# Replacing side chains in a minibinder for a bacterial ArsR family regulator

The starting design is a helical minibinder of 79 residues, modelled with its first two helices lying against a bacterial ArsR family transcriptional regulator.

Target: MNQVTALDSKLDALADPTRRAIVELLVQQPHRASDLADATGVTRSRMSKHLRILLDAGIARDERPAHDARSRVFHLQPDAMNDMRRWLEQLQQQWDAQLQSFKEHVERQAE

Starting binder: SLSEMLKELFLQAIPIAKQYPEIVKEYGKSFKKILKIAAKEDEERREFLRKEYERMKKVGYPEEVIKLFEEVLEEVESE

Backbone model:
Amino acid sequence: MNQVTALDSKLDALADPTRRAIVELLVQQPHRASDLADATGVTRSRMSKHLRILLDAGIARDERPAHDARSRVFHLQPDAMNDMRRWLEQLQQQWDAQLQSFKEHVERQAE
Amino acid sequence: SLSEMLKELFLQAIPIAKQYPEIVKEYGKSFKKILKIAAKEDEERREFLRKEYERMKKVGYPEEVIKLFEEVLEEVESE
């Protein structure tokens, strides 16, 4: 279960309404931290903390132009939401298989 | 959009939780988080949860599934 821990980390990151607003902006296009702070109405310091959480959870990534670190541009990580959907799908498939095997075992014993 | 993506997770998670009580027993924390995030600021999704909860109580779904939905509704409706 490292996948369950990674899922929980993403869900914890998305629990905050400011972080959800950040992600919605990143779905539309990449942004600098200052643009995100302005759009969400939070301080630059608080935005830096939000972005660190999104980076650590694998929901966002950053990129730096070679000439200026202040030009950090944040992008949505393209697979973050798909990973969560695939996890749910895998759980459903695993449990379907377990329930079917159990039913067949019980039915044979009740011949 | 994020709203579309959350809607997809929401609609996927609900039938899994309803059909597989053992998943709710083991992963209920994660399922609560998904349902809460998707429904917290979306009244249409809160109403959908409310209707599903009432239907499941009438039908007599397993208690752990009923309790999951009840706990989510308490958090997203109490705001």

The binder's first helix runs from the target's Arg20 and Glu24 past Met81 and Leu88. A loop meets the target's Trp95, and the second helix returns across Trp87 and Leu11. Every structure and binding effect described here is predicted by computation, not measured.

Each step makes replacements in the binder and is compared with the template, meaning the best design so far.

## Step 1: isoleucine 34 to leucine

Ile34, in the second helix, rests against the target's Leu11 and Leu88. The replacement brings a large predicted gain and becomes the template. Leucine keeps only the Leu11 contact, so extra contact is not the explanation. It may fit with less strain, and it generally suits a helix better than isoleucine.

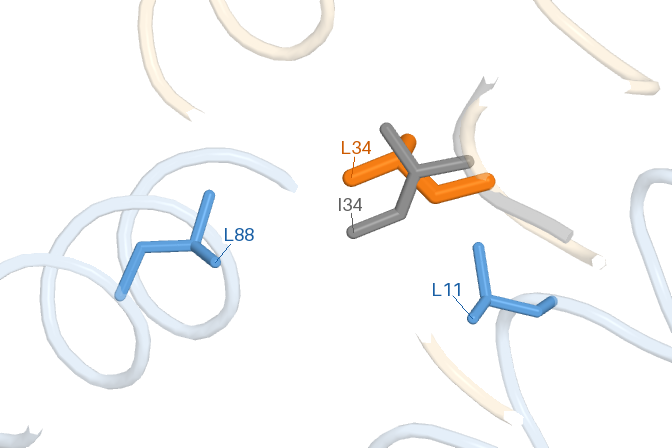
Isoleucine 34 to leucine beside target Leu11 and Leu88, with the old side chain gray, the new one orange and target residues blue. Each close-up shows one of several predicted models, with close polar atoms joined by dashes; the text follows the consensus of the predictions, so the two can differ.

## Step 2: serine 30 to leucine, arginine 46 to leucine

Ser30 hydrogen-bonds to the target's Asp8, while Arg46, in the third helix, has no lasting target contact. Together they give a predicted gain, and both carry forward. Leu30 nestles among the target's Leu7, Asp8, Leu11 and Trp87, and Leu46 stays off the interface. Covering that mostly hydrophobic patch plausibly outweighs the lost bond, though neither replacement is tried alone.

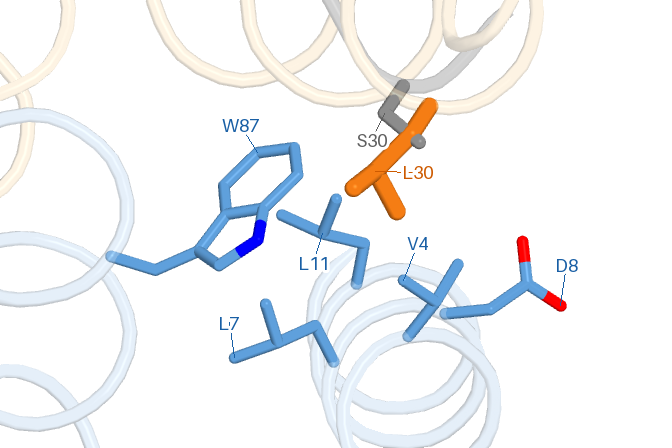
Serine 30 to leucine among target Leu7, Asp8, Leu11 and Trp87.

## Step 3: tyrosine 20 to phenylalanine, isoleucine 37 to alanine

The loop's Tyr20 lies against the target's Trp95 and Leu99 and hydrogen-bonds to Asp96. Ile37 covers the target's Leu11, Leu14 and Ala15. A large predicted loss follows, with no reliable binding arrangement. Phenylalanine lacks the bonding hydroxyl and alanine offers little hydrophobic surface, so either could be responsible.

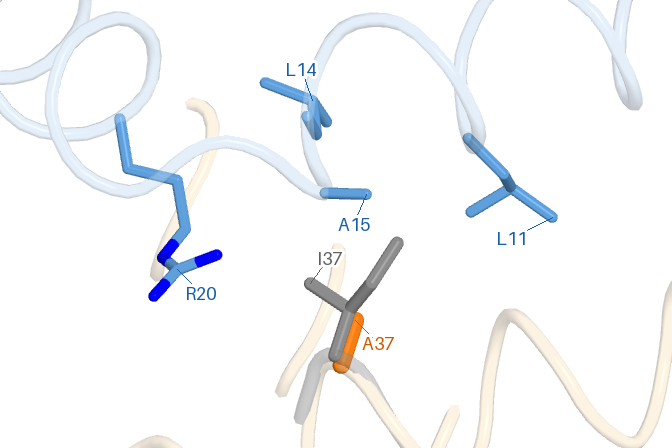
Isoleucine 37 to alanine, overlaid on the earlier pose near target Leu11, Leu14 and Ala15.

## Step 4: glutamine 12 to lysine, isoleucine 23 to valine

Gln12 hydrogen-bonds to the backbone of target Arg85 and touches Leu88. Ile23 meets the target's Leu91 and Trp95. This pair joins the template with a predicted gain. Lys12 stretches along the target's Arg85 and Leu88 to form a salt bridge with Glu89, while Val23 retains only Trp95. The charge pairing is a likely contributor, but its share is unknown.

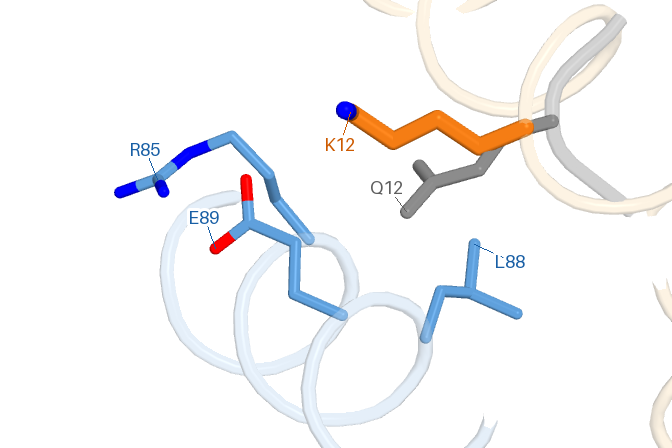
Glutamine 12 to lysine with target Arg85, Leu88 and Glu89.

## Step 5: alanine 13 to glycine, tyrosine 20 to methionine

Ala13 touches the target's Leu88, and Tyr20 sits by its Trp95 and Asp96. The predicted loss is large, and the binder cannot be placed with confidence. Glycine may loosen the first helix, and methionine cannot reproduce tyrosine's hydrogen bond.

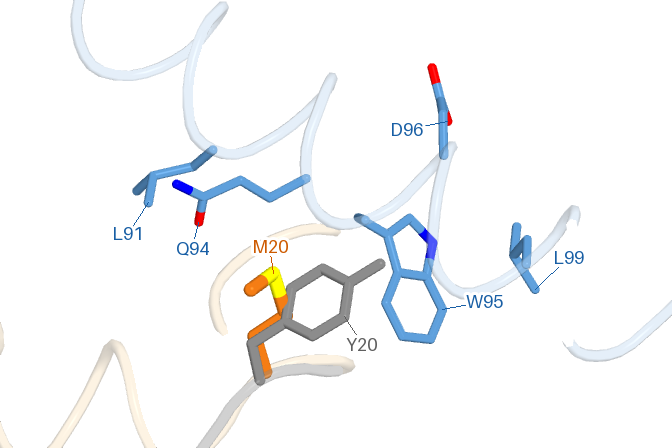
Tyrosine 20 to methionine near target Trp95, Asp96 and Leu99.

## Step 6: serine 1 to phenylalanine, isoleucine 16 to leucine

Ser1 only grazes the target's Glu24 and Val27, whereas Ile16 sits against its Leu88 and Gln92. The result is a large predicted loss. Phe1 reaches the target's Val27 and Leu76, and Leu16 trades Leu88 for Leu91. Leaving Leu88 may be costly, although the new terminal ring could also be at fault.

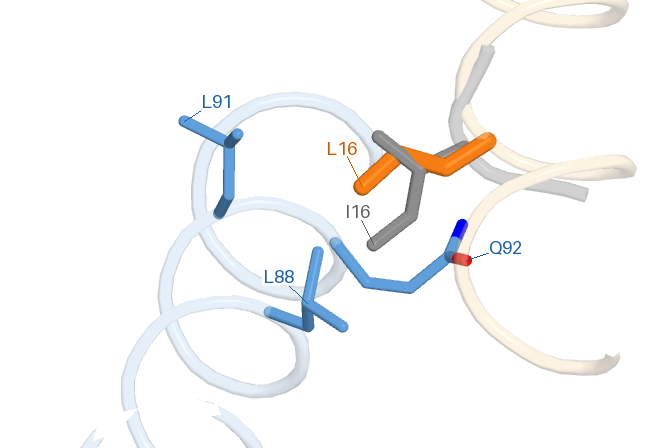
Isoleucine 16 to leucine beside target Leu88, Leu91 and Gln92.

## Step 7: alanine 17 to leucine, tyrosine 27 to aspartate

Ala17 makes no consistent target contact, and Tyr27 touches the target's Val4, Trp87 and Leu91. A predicted gain puts both replacements into the template. Asp27 stays against the target's Trp87 and hydrogen-bonds to it, presumably at the ring NH, although binder Glu41 loses its salt bridge to target Arg20. The new bond may help, or Leu17, still off the interface, may steady the binder's fold.

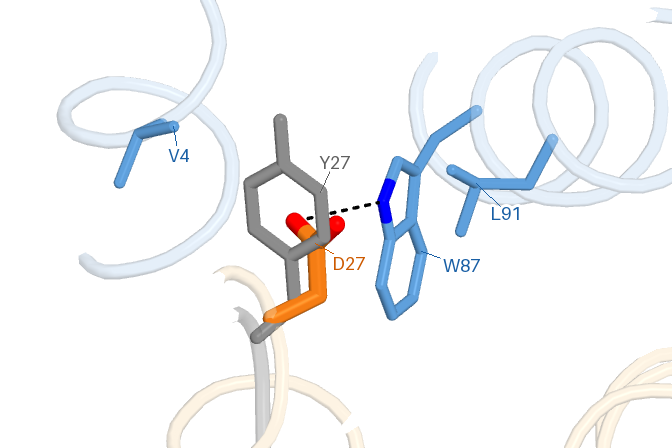
Tyrosine 27 to aspartate with target Val4, Trp87 and Leu91.

## Step 8: leucine 9 to isoleucine, isoleucine 37 to tyrosine

Leu9 contacts the target's Met84, Arg85 and Leu88, and Ile37 spans its Leu11, Leu14 and Ala15. The variant suffers a large predicted loss. Ile9 swaps target Arg85 for Met81, Tyr37 keeps only Ala15, and binder Lys33 and Leu34 both leave target Leu11. The bulky ring may be prying the second helix off that patch.

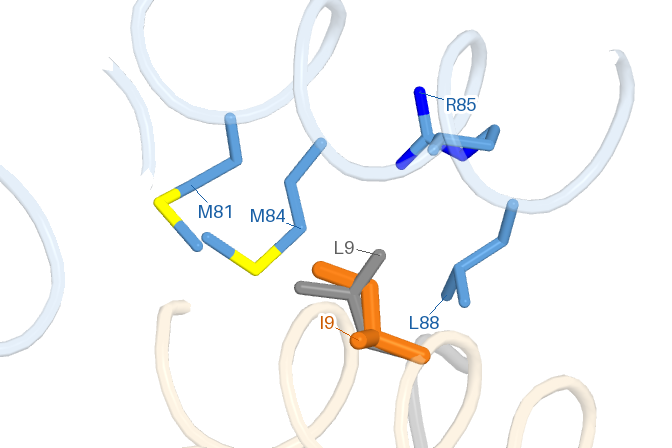
Leucine 9 to isoleucine among target Met81, Met84, Arg85 and Leu88.

## Step 9: valine 23 to glutamate, lysine 33 to glutamate

Val23 leans on the target's Trp95. Lys33 forms salt bridges with the target's Asp8 and Asp12 and lies over Leu11. No dependable complex emerges, and the predicted loss is large. Glu33 would probably repel those aspartates, while Glu23 would put a charge in place of a hydrophobic contact.

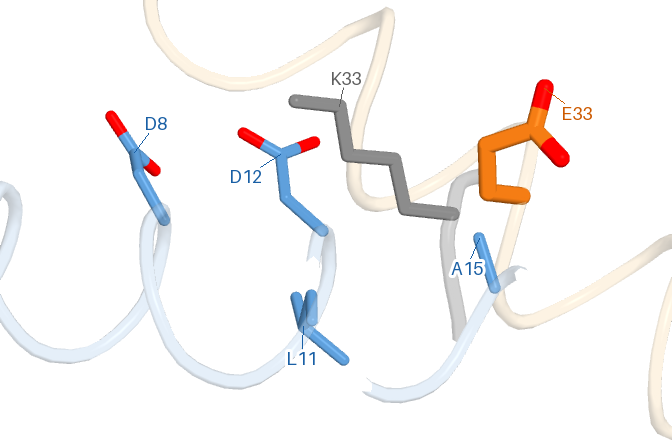
Lysine 33 to glutamate near target Asp8, Leu11 and Asp12.

## Step 10: leucine 9 to tyrosine, phenylalanine 31 to tyrosine

Both face the target's Leu88, with Leu9 also touching its Met84 and Arg85, and Phe31 its Trp87 and Leu91. The pair produces a large predicted loss and leaves the binder's position uncertain. This hydrophobic center may lack room for a ring at 9 or a partner for a hydroxyl at 31.

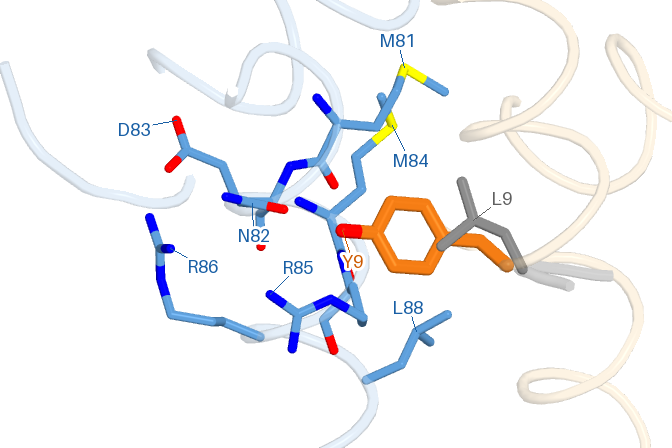
Leucine 9 to tyrosine, overlaid on the earlier pose by target Met84, Arg85 and Leu88.

## Step 11: leucine 2 to valine, isoleucine 16 to glutamine

Leu2 tucks against the target's Arg20, Val23 and Glu24, with a backbone hydrogen bond to Glu24. Ile16 meets the target's Leu88 and Gln92. The binder shifts, with a large predicted loss. Val2 keeps the backbone bond and reaches target Leu14, Gln16 moves to target Leu91 and bonds with Gln94, and binder Lys12 loses its salt bridge. A shorter side chain at one end and a polar one at the other may unseat the first helix.

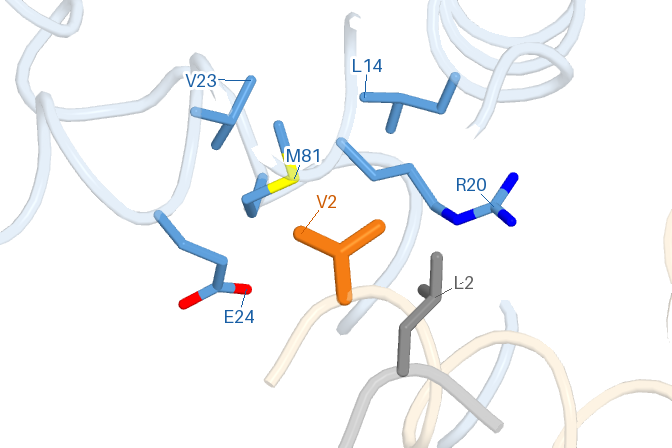
Leucine 2 to valine near target Leu14, Arg20, Val23 and Glu24, with the old binder overlaid on the new pose.

## Step 12: leucine 34 to aspartate

Leu34 sits against the target's Leu11. This single replacement causes a large predicted loss, with no trustworthy placement. Burying a carboxylate among hydrophobic side chains is probably too costly, and aspartate is also a poor helix former.

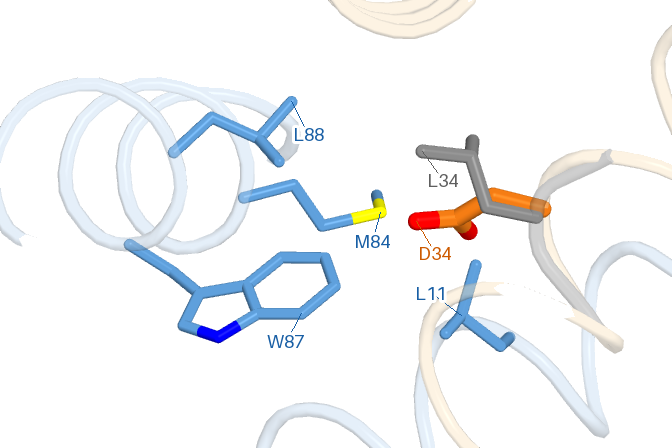
Leucine 34 to aspartate, overlaid on the earlier pose among target Leu11, Met84, Trp87 and Leu88.

## Step 13: tyrosine 20 to arginine

Tyr20 contacts the target's Trp95 and Leu99 and bonds to Asp96. The prediction is essentially unchanged, so the template keeps tyrosine. Arg20 in the binder still lies against target Trp95, but now hydrogen-bonds to the target's Gln94 and Leu91 backbone, while binder Glu22 and Val23 leave Trp95. The new bonds seem to compensate, suggesting that the Asp96 bond itself is dispensable.

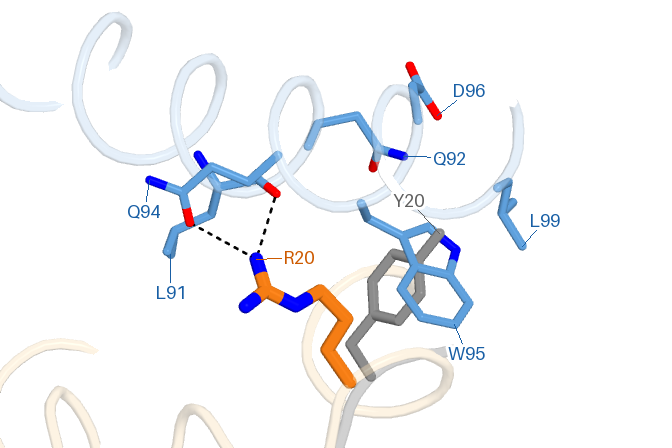
Tyrosine 20 to arginine with target Leu91, Gln94, Trp95 and Asp96.

## Step 14: leucine 2 to tyrosine, leucine 30 to valine

Leu2 lies by the target's Arg20, Val23 and Glu24, and Leu30 by its Leu7, Asp8, Leu11 and Trp87. Here the outcome is a large predicted loss. Tyr2 meets the target's Leu14, Val23 and Val27 but forfeits the backbone bond, and Val30 reaches only Trp87. One side chain may be too big and the other too short.

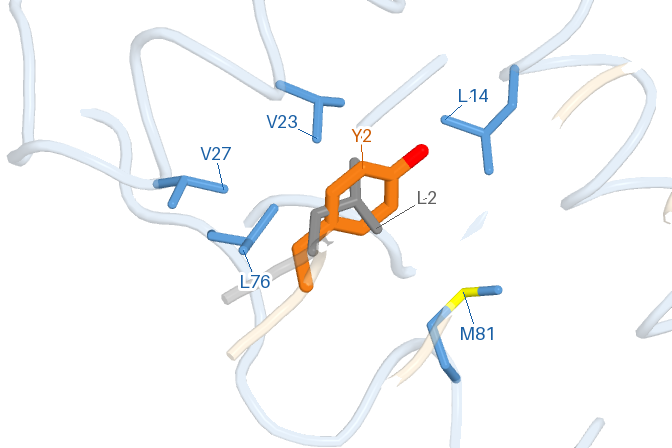
Leucine 2 to tyrosine near target Leu14, Val23 and Val27, with the old binder overlaid on the new pose.

## Step 15: alanine 13 to isoleucine

Ala13 faces the target's Leu88. This replacement alone is enough for a large predicted loss. Ile13 still touches Leu88, but neighboring binder Lys12 no longer does. The space probably accommodates little more than a methyl group.

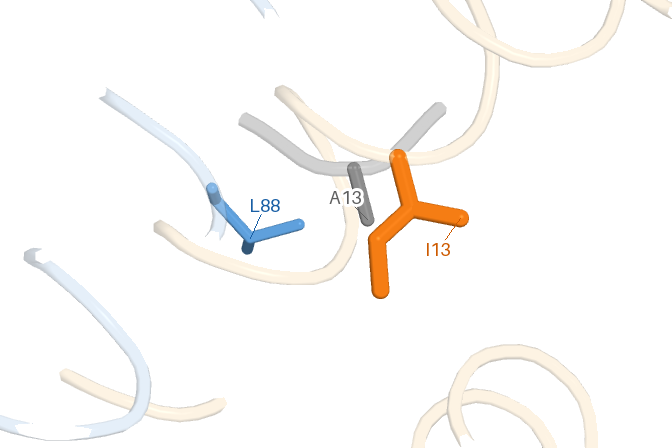
Alanine 13 to isoleucine against target Leu88.

## Step 16: isoleucine 16 to phenylalanine, lysine 33 to arginine

Ile16 rests on the target's Leu88 and Gln92, and Lys33 pairs with its Asp8 and Asp12. The model finds no convincing arrangement, a large predicted loss. Since arginine preserves the charge, crowding by Phe16 is the more natural suspect, though this remains an inference.

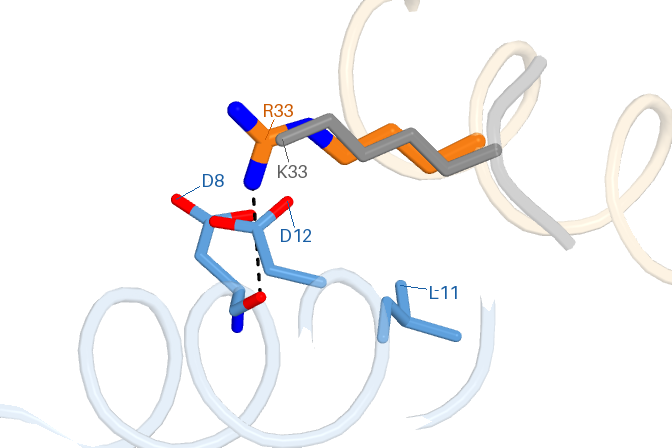
Lysine 33 to arginine near target Asp8, Leu11 and Asp12.

## Step 17: leucine 2 to lysine

Leu2 holds the start of the first helix against the target's Arg20, Val23 and Glu24. A large predicted loss accompanies a shift of the binder. Lys2 merely brushes Glu24, and even distant contacts go, including binder Leu30 with target Leu11. Leucine appears to be a hydrophobic anchor, which a charge near the target's Arg20 cannot replace.

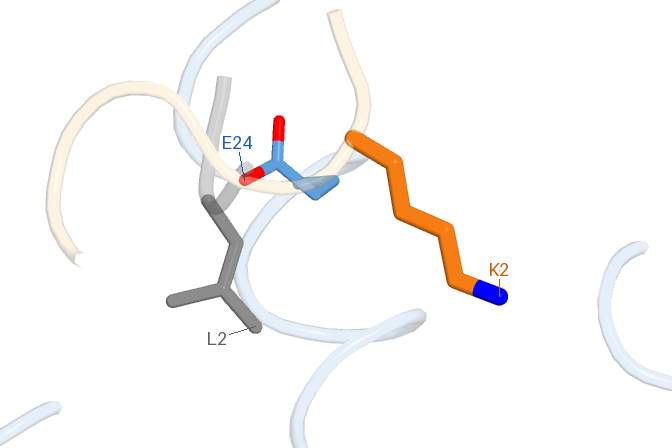
Leucine 2 to lysine near target Glu24, with the old binder overlaid on the new pose.

## Step 18: alanine 13 to methionine, glutamine 19 to methionine

Ala13 touches the target's Leu88, while Gln19 skims its Gln92, Asp96 and Leu99. The two methionines bring a large predicted loss. Met13 keeps the Leu88 contact, and Met19 finds no regular partner. Crowding at 13 would agree with the isoleucine result, but position 19 may contribute too.

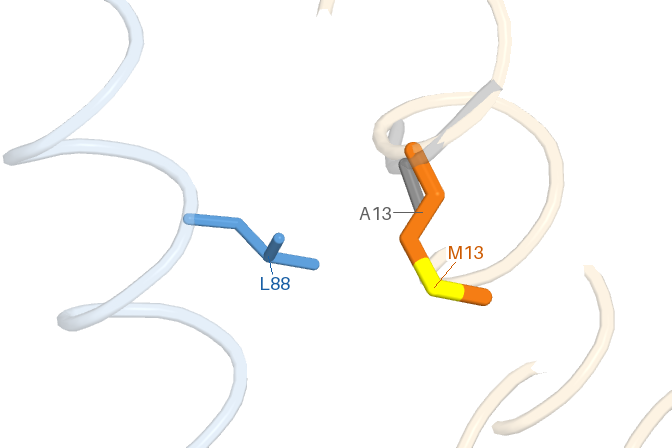
Alanine 13 to methionine against target Leu88.

## Step 19: aspartate 27 to alanine, leucine 30 to methionine

Asp27 hydrogen-bonds to the target's Trp87, and Leu30 covers its Leu7, Asp8, Leu11 and Trp87. The predicted loss is large. Met30 keeps the same partners, Ala27 touches Trp87 without bonding, and binder Val23 leaves target Trp95. The missing bond is a plausible cause, as is methionine's greater flexibility.

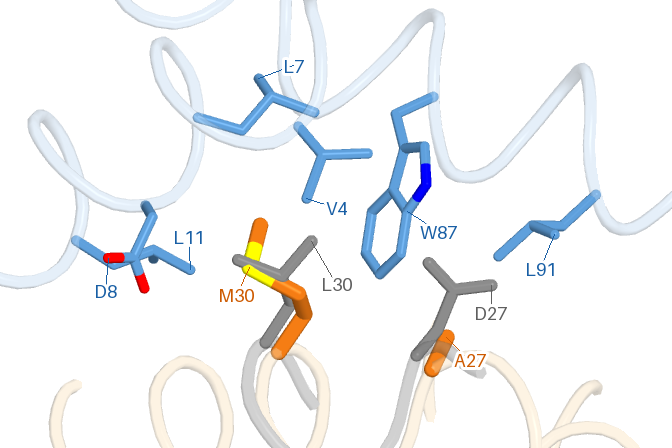
Aspartate 27 to alanine and leucine 30 to methionine near target Leu7, Asp8, Leu11 and Trp87.

## The final design

The best design is the template from step 7, a large predicted gain over the start with a confidently modelled interface. It carries Lys12, Leu17, Val23, Asp27, Leu30, Leu34 and Leu46.

Final binder: SLSEMLKELFLKAIPILKQYPEVVKEDGKLFKKLLKIAAKEDEERLEFLRKEYERMKKVGYPEEVIKLFEEVLEEVESE

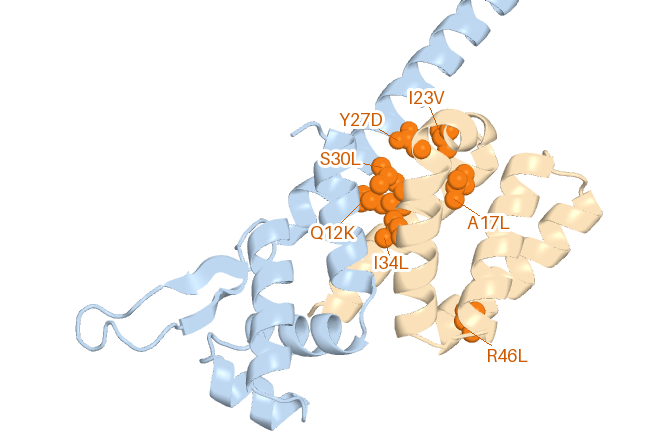
The final complex, with the target pale blue, the binder pale orange and side chains that differ from the start as orange spheres.

## What this target wants from a binder

The predictions favor closely fitted hydrophobic side chains. Single replacements give the clearest support for binder Leu2 by target Val23, Leu34 against target Leu11, and a small Ala13 facing target Leu88. Paired replacements suggest, less directly, keeping binder Leu9, Ile16 and Phe31 around target Leu88, and binder Leu30 and Ile37 around target Leu11.

Around that core, the favored design has matched polar partners: binder Lys12 for target Glu89, Lys33 for target Asp8 and Asp12, and Asp27 for target Trp87. Binder position 20 seems to want a large side chain that can both cover target Trp95 and hydrogen-bond, with tyrosine and arginine faring about equally.

The predictions argue against lysine at binder position 2, aspartate at 34 and extra bulk at 13. More tentatively, they also disfavor aromatic rings at 2, 9, 16 and 37, and a negative charge at 33.